# Fitting an antibody to ribosomal protein uS19

This site on uS19, a protein of the small ribosomal subunit, poses a mixed chemical problem. Leucines, valines and prolines lie beside amides and charged side chains, so a binder must cover greasy surface without stranding polar groups away from water.

The target sequence: MSRSVSKGPFVDLHLVNKVLSARQNNDKKPIKTWSRRSTILPDFIGLTISVHNGRQHVPVFVTENMVGHKLGEFSHTRTFKGHAGDKKAAGSKR

The starting antibody Fv: VH: QVQLQQSDAELVKPGASVKISCKASGYQVILYTIHWVKQKPEQGLEWIGYILILVGVAKYNEKFKGKATLTADKSSSTAYMQLNSLTSEDSAVYFCKMSLTPYWGQGTTLTVSS VL: DIVMTQSQKFMSTSLGNRVSVTCKASQNIDNDLAWFQQKPGQSPKTLIYSASNRASGVPDRFTGSGSGTDFTLTINNVQSEDLAEYFCQQDYRDPYTFGGGTKLEIK

A model of the two together, with the target as the first chain:
Amino acid sequence: MSRSVSKGPFVDLHLVNKVLSARQNNDKKPIKTWSRRSTILPDFIGLTISVHNGRQHVPVFVTENMVGHKLGEFSHTRTFKGHAGDKKAAGSKR
Amino acid sequence: QVQLQQSDAELVKPGASVKISCKASGYQVILYTIHWVKQKPEQGLEWIGYILILVGVAKYNEKFKGKATLTADKSSSTAYMQLNSLTSEDSAVYFCKMSLTPYWGQGTTLTVSS
Amino acid sequence: DIVMTQSQKFMSTSLGNRVSVTCKASQNIDNDLAWFQQKPGQSPKTLIYSASNRASGVPDRFTGSGSGTDFTLTINNVQSEDLAEYFCQQDYRDPYTFGGGTKLEIK
């Protein structure tokens, strides 16, 4: 009966404000967050969001196909052992 | 698939206020920001600001602070722009636009007549 | 504010020709530029974003190029439906300003 109350997509307001401020100032520095459950919004595209995985902040470069997913889906718990071969390129802001 | 439907044209007197609506429909539309743009025939296009419907956060072009107020209703996926203290300089076509997509509303013509 | 200048207000061409619309920014905006098409009596339509990326559904005869301050929209093989006004807009830093527009006529 009361199966669920639909809340719609969740996004952390502090994260939204950081993203919007960064876009307003064209600031490309990574944005740190603990908000693994925040929905990735279109305005996040082209930014790097460093999402905490319980141990460290994992940089996530946001692409268009990530919109609508949760940030936590892209912040792995695996210890990083790789090298520079997976470096990101500049992305589209829009 | 995505559609932005704006409210009808308005004819108003100087000094009045008007509220223009922009209803978004389609997949995941509340995740996007809605931008508002003013077009006058002789002056081209001006960016007014945007609002994120999902949380109601708005940002404004400094030129339009005090003139425009952006609000949203998440449940109806509708963005609103209120224009205050209208003068003949506010007579224009106003568009809403969904960020990062080709989708624009059809425009709302505002005529401020003395 | 960043001023976007489209020095040509009017251009005339013939079907099948190539035409280039220019847009100059008053400062570096990287590749943060969009091109819009507006046909008479209609709302604008996004053609190009990020200087060179075509929006969904835009024919490949529309190409965008440039970076920094100088940008070009090129229309190859001009068709009759390309009769419109073309605007650039920067989205590098708010306020996100537009160029003055270029009206394209087809003879």

Residues are numbered sequentially along each chain, not by an antibody scheme. Every structure and effect on binding here is a model's prediction, a plausible guess rather than a measurement. Each mutant is built on the current lead and replaces it only if predicted to be better.

## 1. VL R93->T / D94->T

In CDR-L3, VL R93 grazes target Q24 and VL D94 rests against it. Do two threonines leave predicted affinity intact?

Yes, it is intact, and the starting design stays. VL T93 hydrogen-bonds to the backbone of target Q24 and VL T94 keeps the packing, but the new bond brings no clear gain.

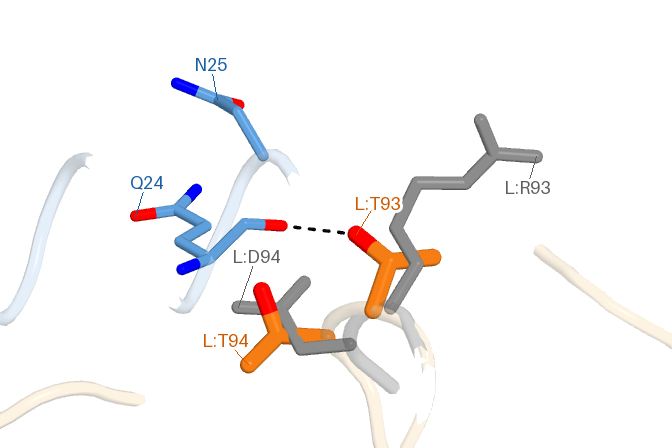
VL R93->T / D94->T near target Q24 and N25, with old side chains gray, new ones orange and target residues blue. Each close-up shows one of several predicted models, with close polar atoms joined by dashes; only those that persist from model to model count as bonds in the text.

## 2. VL D94->Y

Does replacing only VL D94, next to target Q24, with tyrosine enhance predicted affinity?

No, it is comparable. The ring also lies against target Q24, while VH L52 loses contact with target V16. Extra bulk here seems to add little.

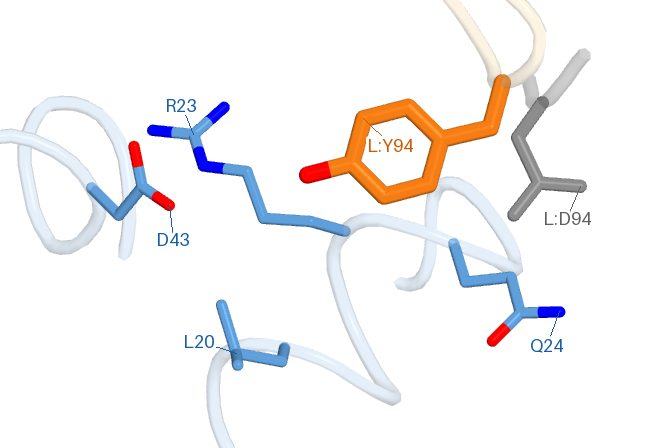
VL D94->Y with target L20, R23, Q24 and D43.

## 3. VL D91->Q

VL D91, in CDR-L3, leans on target R94. Were the binder to carry glutamine here, how would it fare?

Better, the model predicts, and this mutant becomes the current lead. VL Q91 makes no lasting contact with the target, so the contacts do not explain the gain.

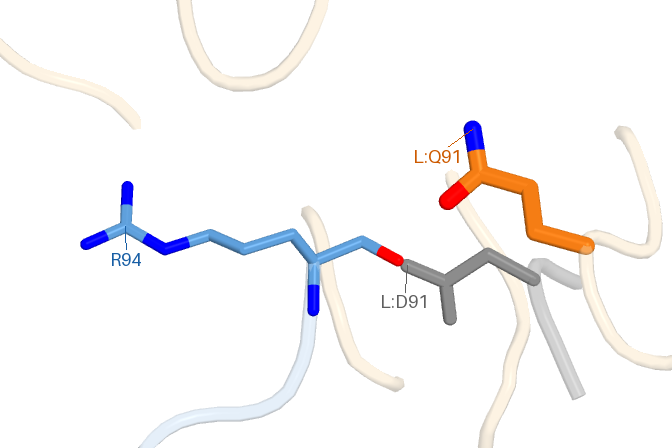
VL D91->Q with target R94.

## 4. VH Q28->D / V57->Y

VH Q28 in CDR-H1 brushes target V67 and G68, while VH V57 in CDR-H2 sits against target L20. Would a mutant with aspartate and tyrosine here lose grip?

Yes, its predicted grip loosens sharply, and the model cannot place the binder reliably. Tyrosine may crowd the target helix, though the new acid could also be responsible.

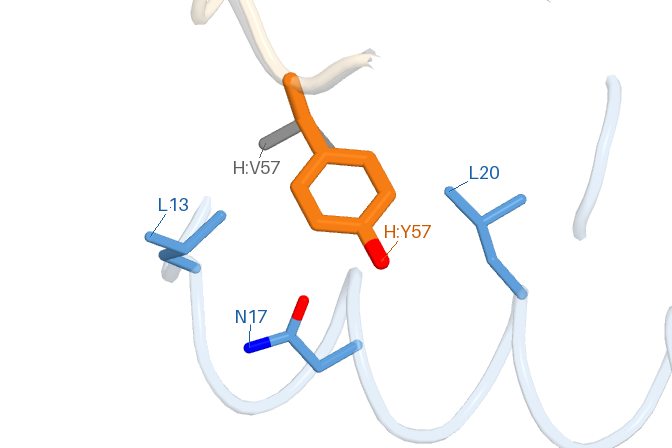
VH V57->Y with target L13, N17 and L20.

## 5. VH L54->W / VL D32->E

VH L54 in CDR-H2 covers target P9 and V11, and VL D32 in CDR-L1 just reaches target N26. Could tryptophan and glutamate weaken the interaction?

Yes, they are predicted to weaken it greatly, leaving no trustworthy bound structure. The indole may be too large for the leucine's place, but neither swap is tested alone.

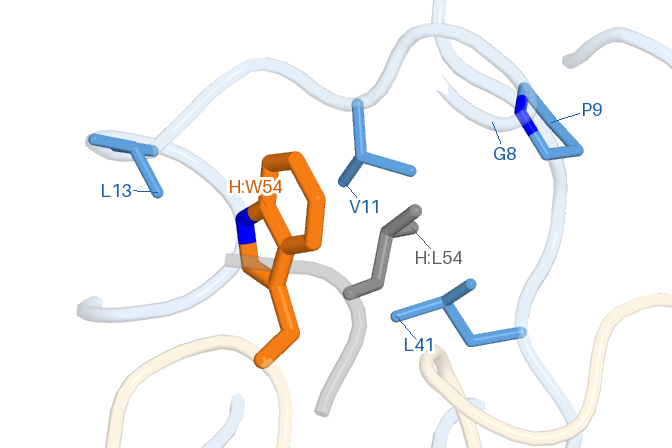
VH L54->W with target P9, V11, L13 and L41.

## 6. VH L52->P

VH L52 in CDR-H2 bridges target V16 and L41. True or false: the proline mutant is predicted to bind less tightly than the current lead.

True, by a wide margin, and its position on the target becomes uncertain. Proline has less reach and restricts the backbone, so it probably both removes packing and distorts the loop.

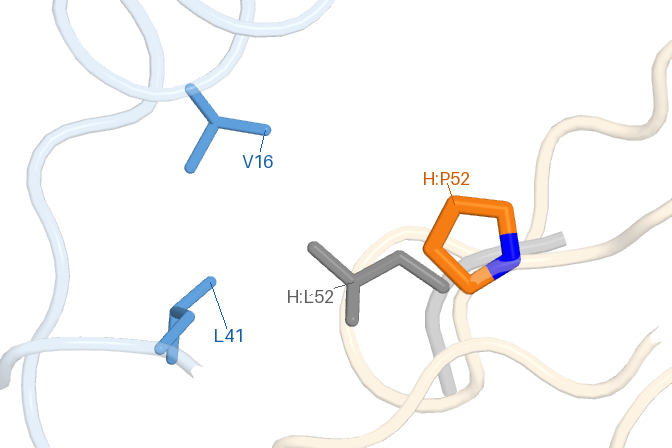
VH L52->P with target V16 and L41.

## 7. VH L100->N / VL D94->F

VH L100 in CDR-H3 touches target P42, and VL D94 now both packs against and hydrogen-bonds to target Q24. Do asparagine and phenylalanine leave affinity intact?

No, predicted affinity actually increases, and both swaps enter the current lead. VH N100 still touches target P42. VL F94 lies against target Q24, with a hydrogen bond joining their backbones. That pairing may help, but either swap could supply the gain.

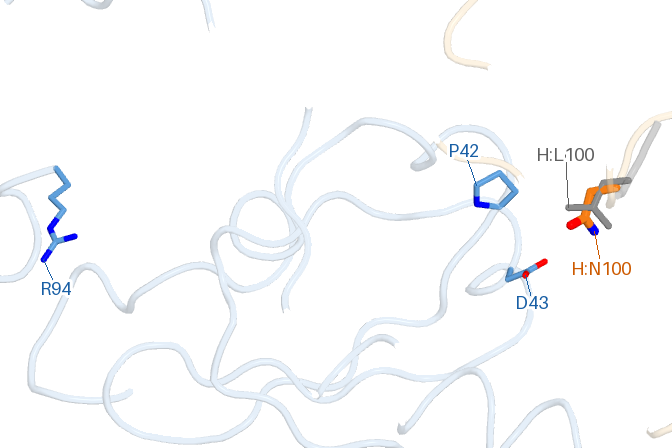
VH L100->N with target P42, D43 and R94.

## 8. VH N100->R / VL F94->Q

VH N100 meets target P42, and VL F94 meets target Q24. Does a mutant with arginine and glutamine here show enhanced affinity?

Yes, predicted affinity is enhanced, making this the current lead. VH R100 reaches across target P42 and I45 and hydrogen-bonds to the proline's backbone, which may outweigh repulsion from nearby target R23. VL Q94 keeps the packing and backbone bond, so neither needs a ring. Elsewhere, VH K59 gains contact with target L20 and framework VH K74 bonds to the backbone of target K7. The credit cannot be divided between the swaps.

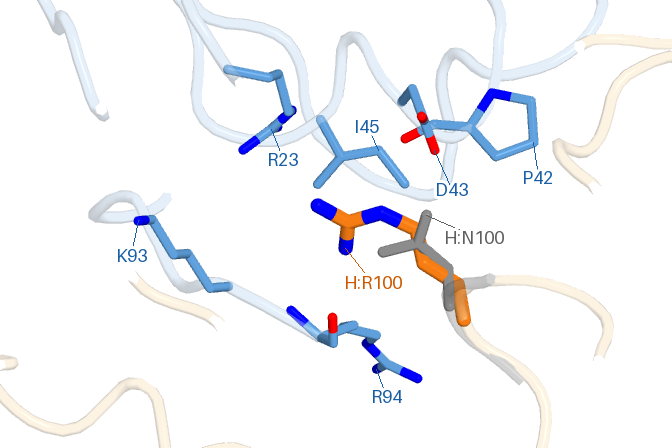
VH N100->R with target R23, P42, D43 and I45.

## 9. VH Y50->D

VH Y50 in CDR-H2 rests on target L20. How would the binder fare with aspartate instead?

It is predicted to be on par, so tyrosine stays. VH D50 has no persistent contact, which suggests the ring is dispensable, perhaps because VH V57 and K59 also cover that leucine.

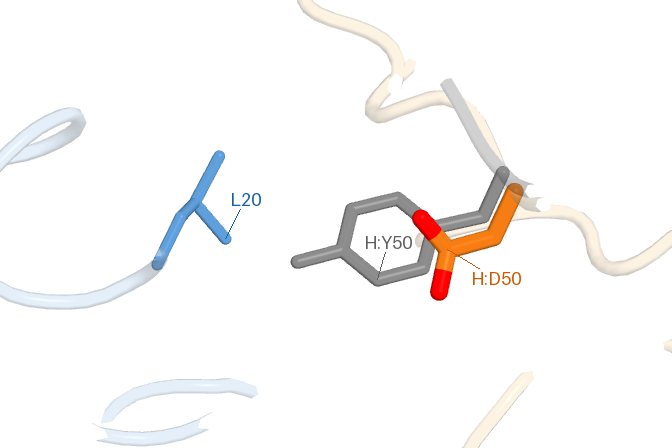
VH Y50->D with target L20.

## 10. VH L31->F / R100->S

VH L31 in CDR-H1 nestles among target P9, L41 and P42, while VH R100 holds target P42 and I45. Would phenylalanine and serine cost the binder grip?

Yes, the modelled grip loosens. VH F31 adds target T39 to its contacts, but VH S100 only skims target P42 and D43, and VH L52 leaves target V16. Losing arginine's reach is a plausible cause, though the ring may contribute.

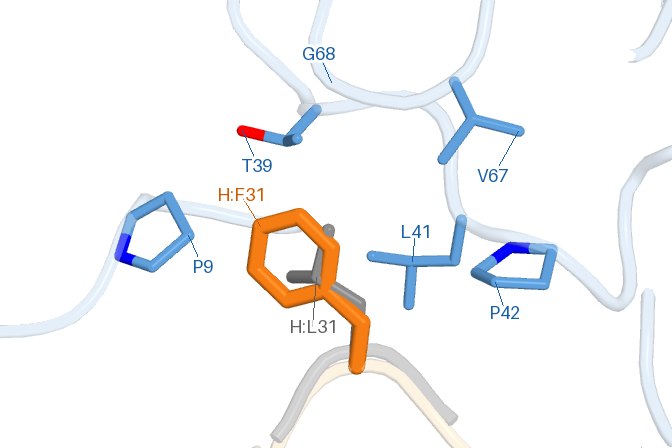
VH L31->F with target P9, T39, L41 and P42.

## 11. VH Q28->T / L54->I

VH Q28 grazes target G68, and VH L54 covers target P9 and V11. Could threonine and isoleucine weaken the interaction?

Unlikely; it is predicted to stay similar, and neither swap is kept. VH I54 preserves the packing, VH T28 makes no regular contact, and VH K74 loses its bond to target K7. A hydrophobic side chain of leucine's size appears sufficient at VH 54.

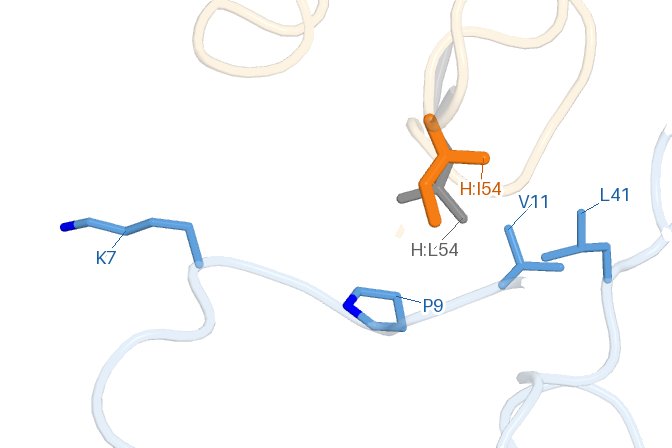
VH L54->I with target K7, P9, V11 and L41.

## 12. VL S50->L

VL S50 in CDR-L2 has no stable partner on the target. True or false: the leucine mutant binds less tightly.

False; computed binding is roughly equal, and serine stays. Leucine finds no partner either, which probably explains the indifference.

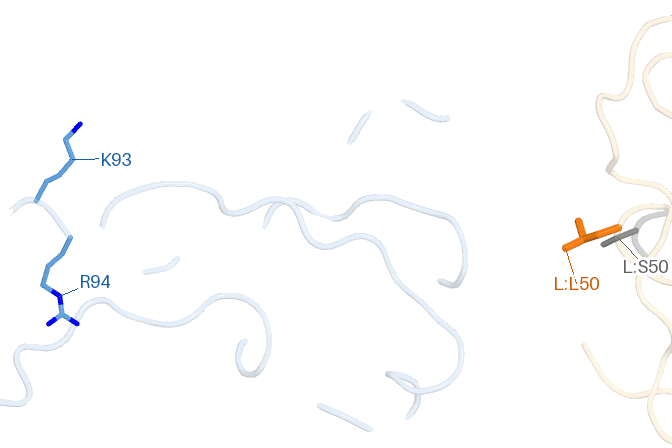
VL S50->L with target K93 and R94.

## 13. VH R100->E / VL Y92->S

VH R100 engages target P42 and I45, while VL Y92 in CDR-L3 lies against target N26 and hydrogen-bonds to it. Do glutamate and serine leave affinity intact?

No, predicted affinity drops. VH E100 still touches target P42 but loses the backbone bond and puts negative charge near target D43. VL S92 keeps a hydrogen bond without the packing. Either change could hurt. Meanwhile, VH L31 picks up target T39 and VH K59 leaves target L20.

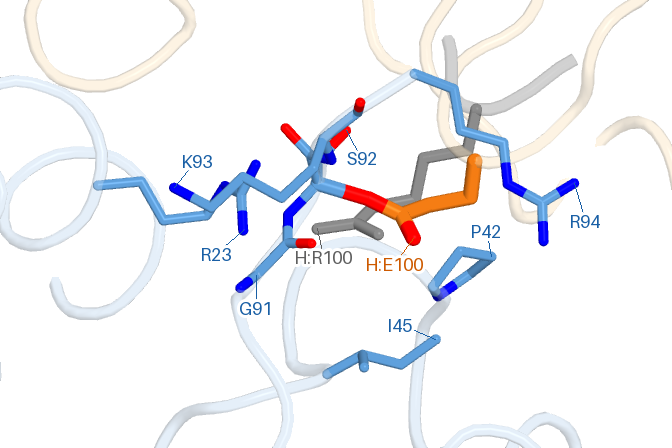
VH R100->E with target R23, P42 and I45.

## 14. VH V55->L / R100->P

VH V55 in CDR-H2 touches target L13, and VH R100 bonds to the backbone of target P42. Do leucine and proline enhance affinity?

No, predicted affinity is diminished. VH L55 spreads over target V11, L13 and V16, but VH P100 retains only packing against target P42. VH L52 and K59 also lose target V16 and L20, respectively. Proline cannot donate arginine's hydrogen bond, which may be part of the cost.

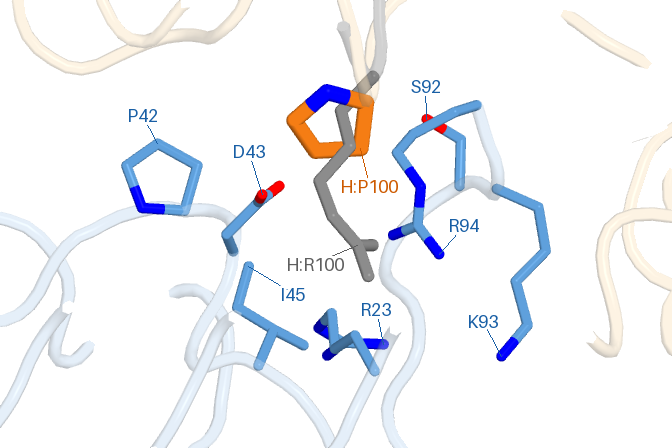
VH R100->P with target R23, P42, D43 and I45.

## 15. VH V55->I / VL Y49->A

VH V55 meets target L13, and framework VL Y49 leans on target R94. Were the binder to carry isoleucine and alanine, how would it fare?

On par with the current lead, the model suggests, so neither is kept. VH I55 shifts to target V11 and V16, and VL A49 falls out of contact. Both positions seem tolerant, unless the effects cancel.

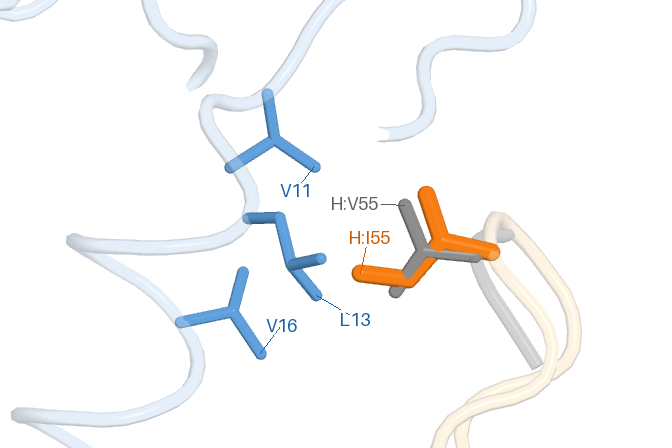
VH V55->I with target V11, L13 and V16.

## 16. VH V57->I / VL S50->D

VH V57 sits against target L20, while VL S50 has no settled contact. Would a mutant with isoleucine and aspartate lose grip?

No, its predicted grip stays about the same, and the current lead stands. VH I57 keeps target L20, and VL D50 finds no partner. VH L52 loses target V16, VH K59 loses target L20, and VH R100 loses its backbone bond, so that bond alone is unlikely to explain the earlier results with arginine.

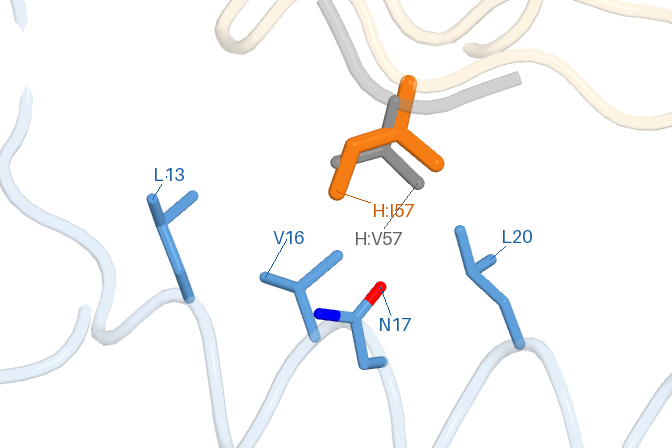
VH V57->I with target L13, V16, N17 and L20.

## What uS19 wants from a binder

The best design is mutant 8, which carries VH L100->R / VL D91->Q / VL D94->Q. It is predicted to be far better than the start, with a confidently modelled interface.

Its sequence: VH: QVQLQQSDAELVKPGASVKISCKASGYQVILYTIHWVKQKPEQGLEWIGYILILVGVAKYNEKFKGKATLTADKSSSTAYMQLNSLTSEDSAVYFCKMSRTPYWGQGTTLTVSS VL: DIVMTQSQKFMSTSLGNRVSVTCKASQNIDNDLAWFQQKPGQSPKTLIYSASNRASGVPDRFTGSGSGTDFTLTINNVQSEDLAEYFCQQQYRQPYTFGGGTKLEIK

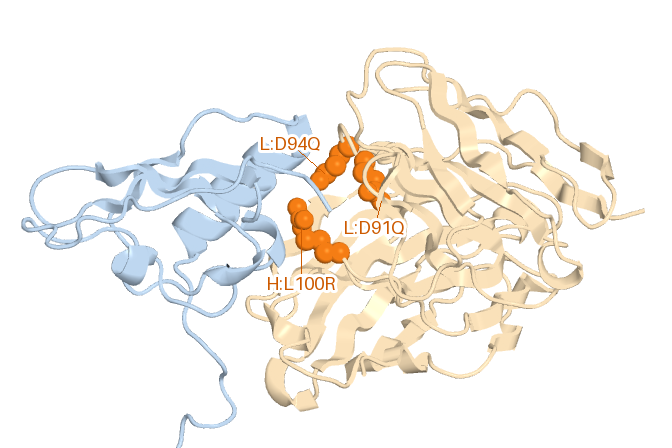
The final complex, with the target pale blue, the binder pale orange and side chains that differ from the start as orange spheres.

The predictions favor medium-sized aliphatic side chains at VH 31, 52, 54, 55 and 57, covering target P9, V11, L13, V16, L20, L41 and P42. Isoleucine appears acceptable at VH 54, 55 and 57. Proline at VH 52 is the clearest thing to avoid. Aromatic rings at VH 31, 54 and 57 are suspect too, although each comes paired with another swap.

At VH 100, the predictions favor arginine, whose long chain and polar tip reach target P42 and I45. Mutants that trade it for serine, glutamate or proline all fare worse, again alongside second swaps.

In CDR-L3, they favor glutamine over aspartate at VL 91, the only gain traced to a single swap. VL Y92, R93 and Q94 line target N26, N25 and Q24, respectively, with VL 94 accepting varied side chains. VH 50 and VL 50 appear to matter little, and an added contact does not by itself promise tighter predicted binding.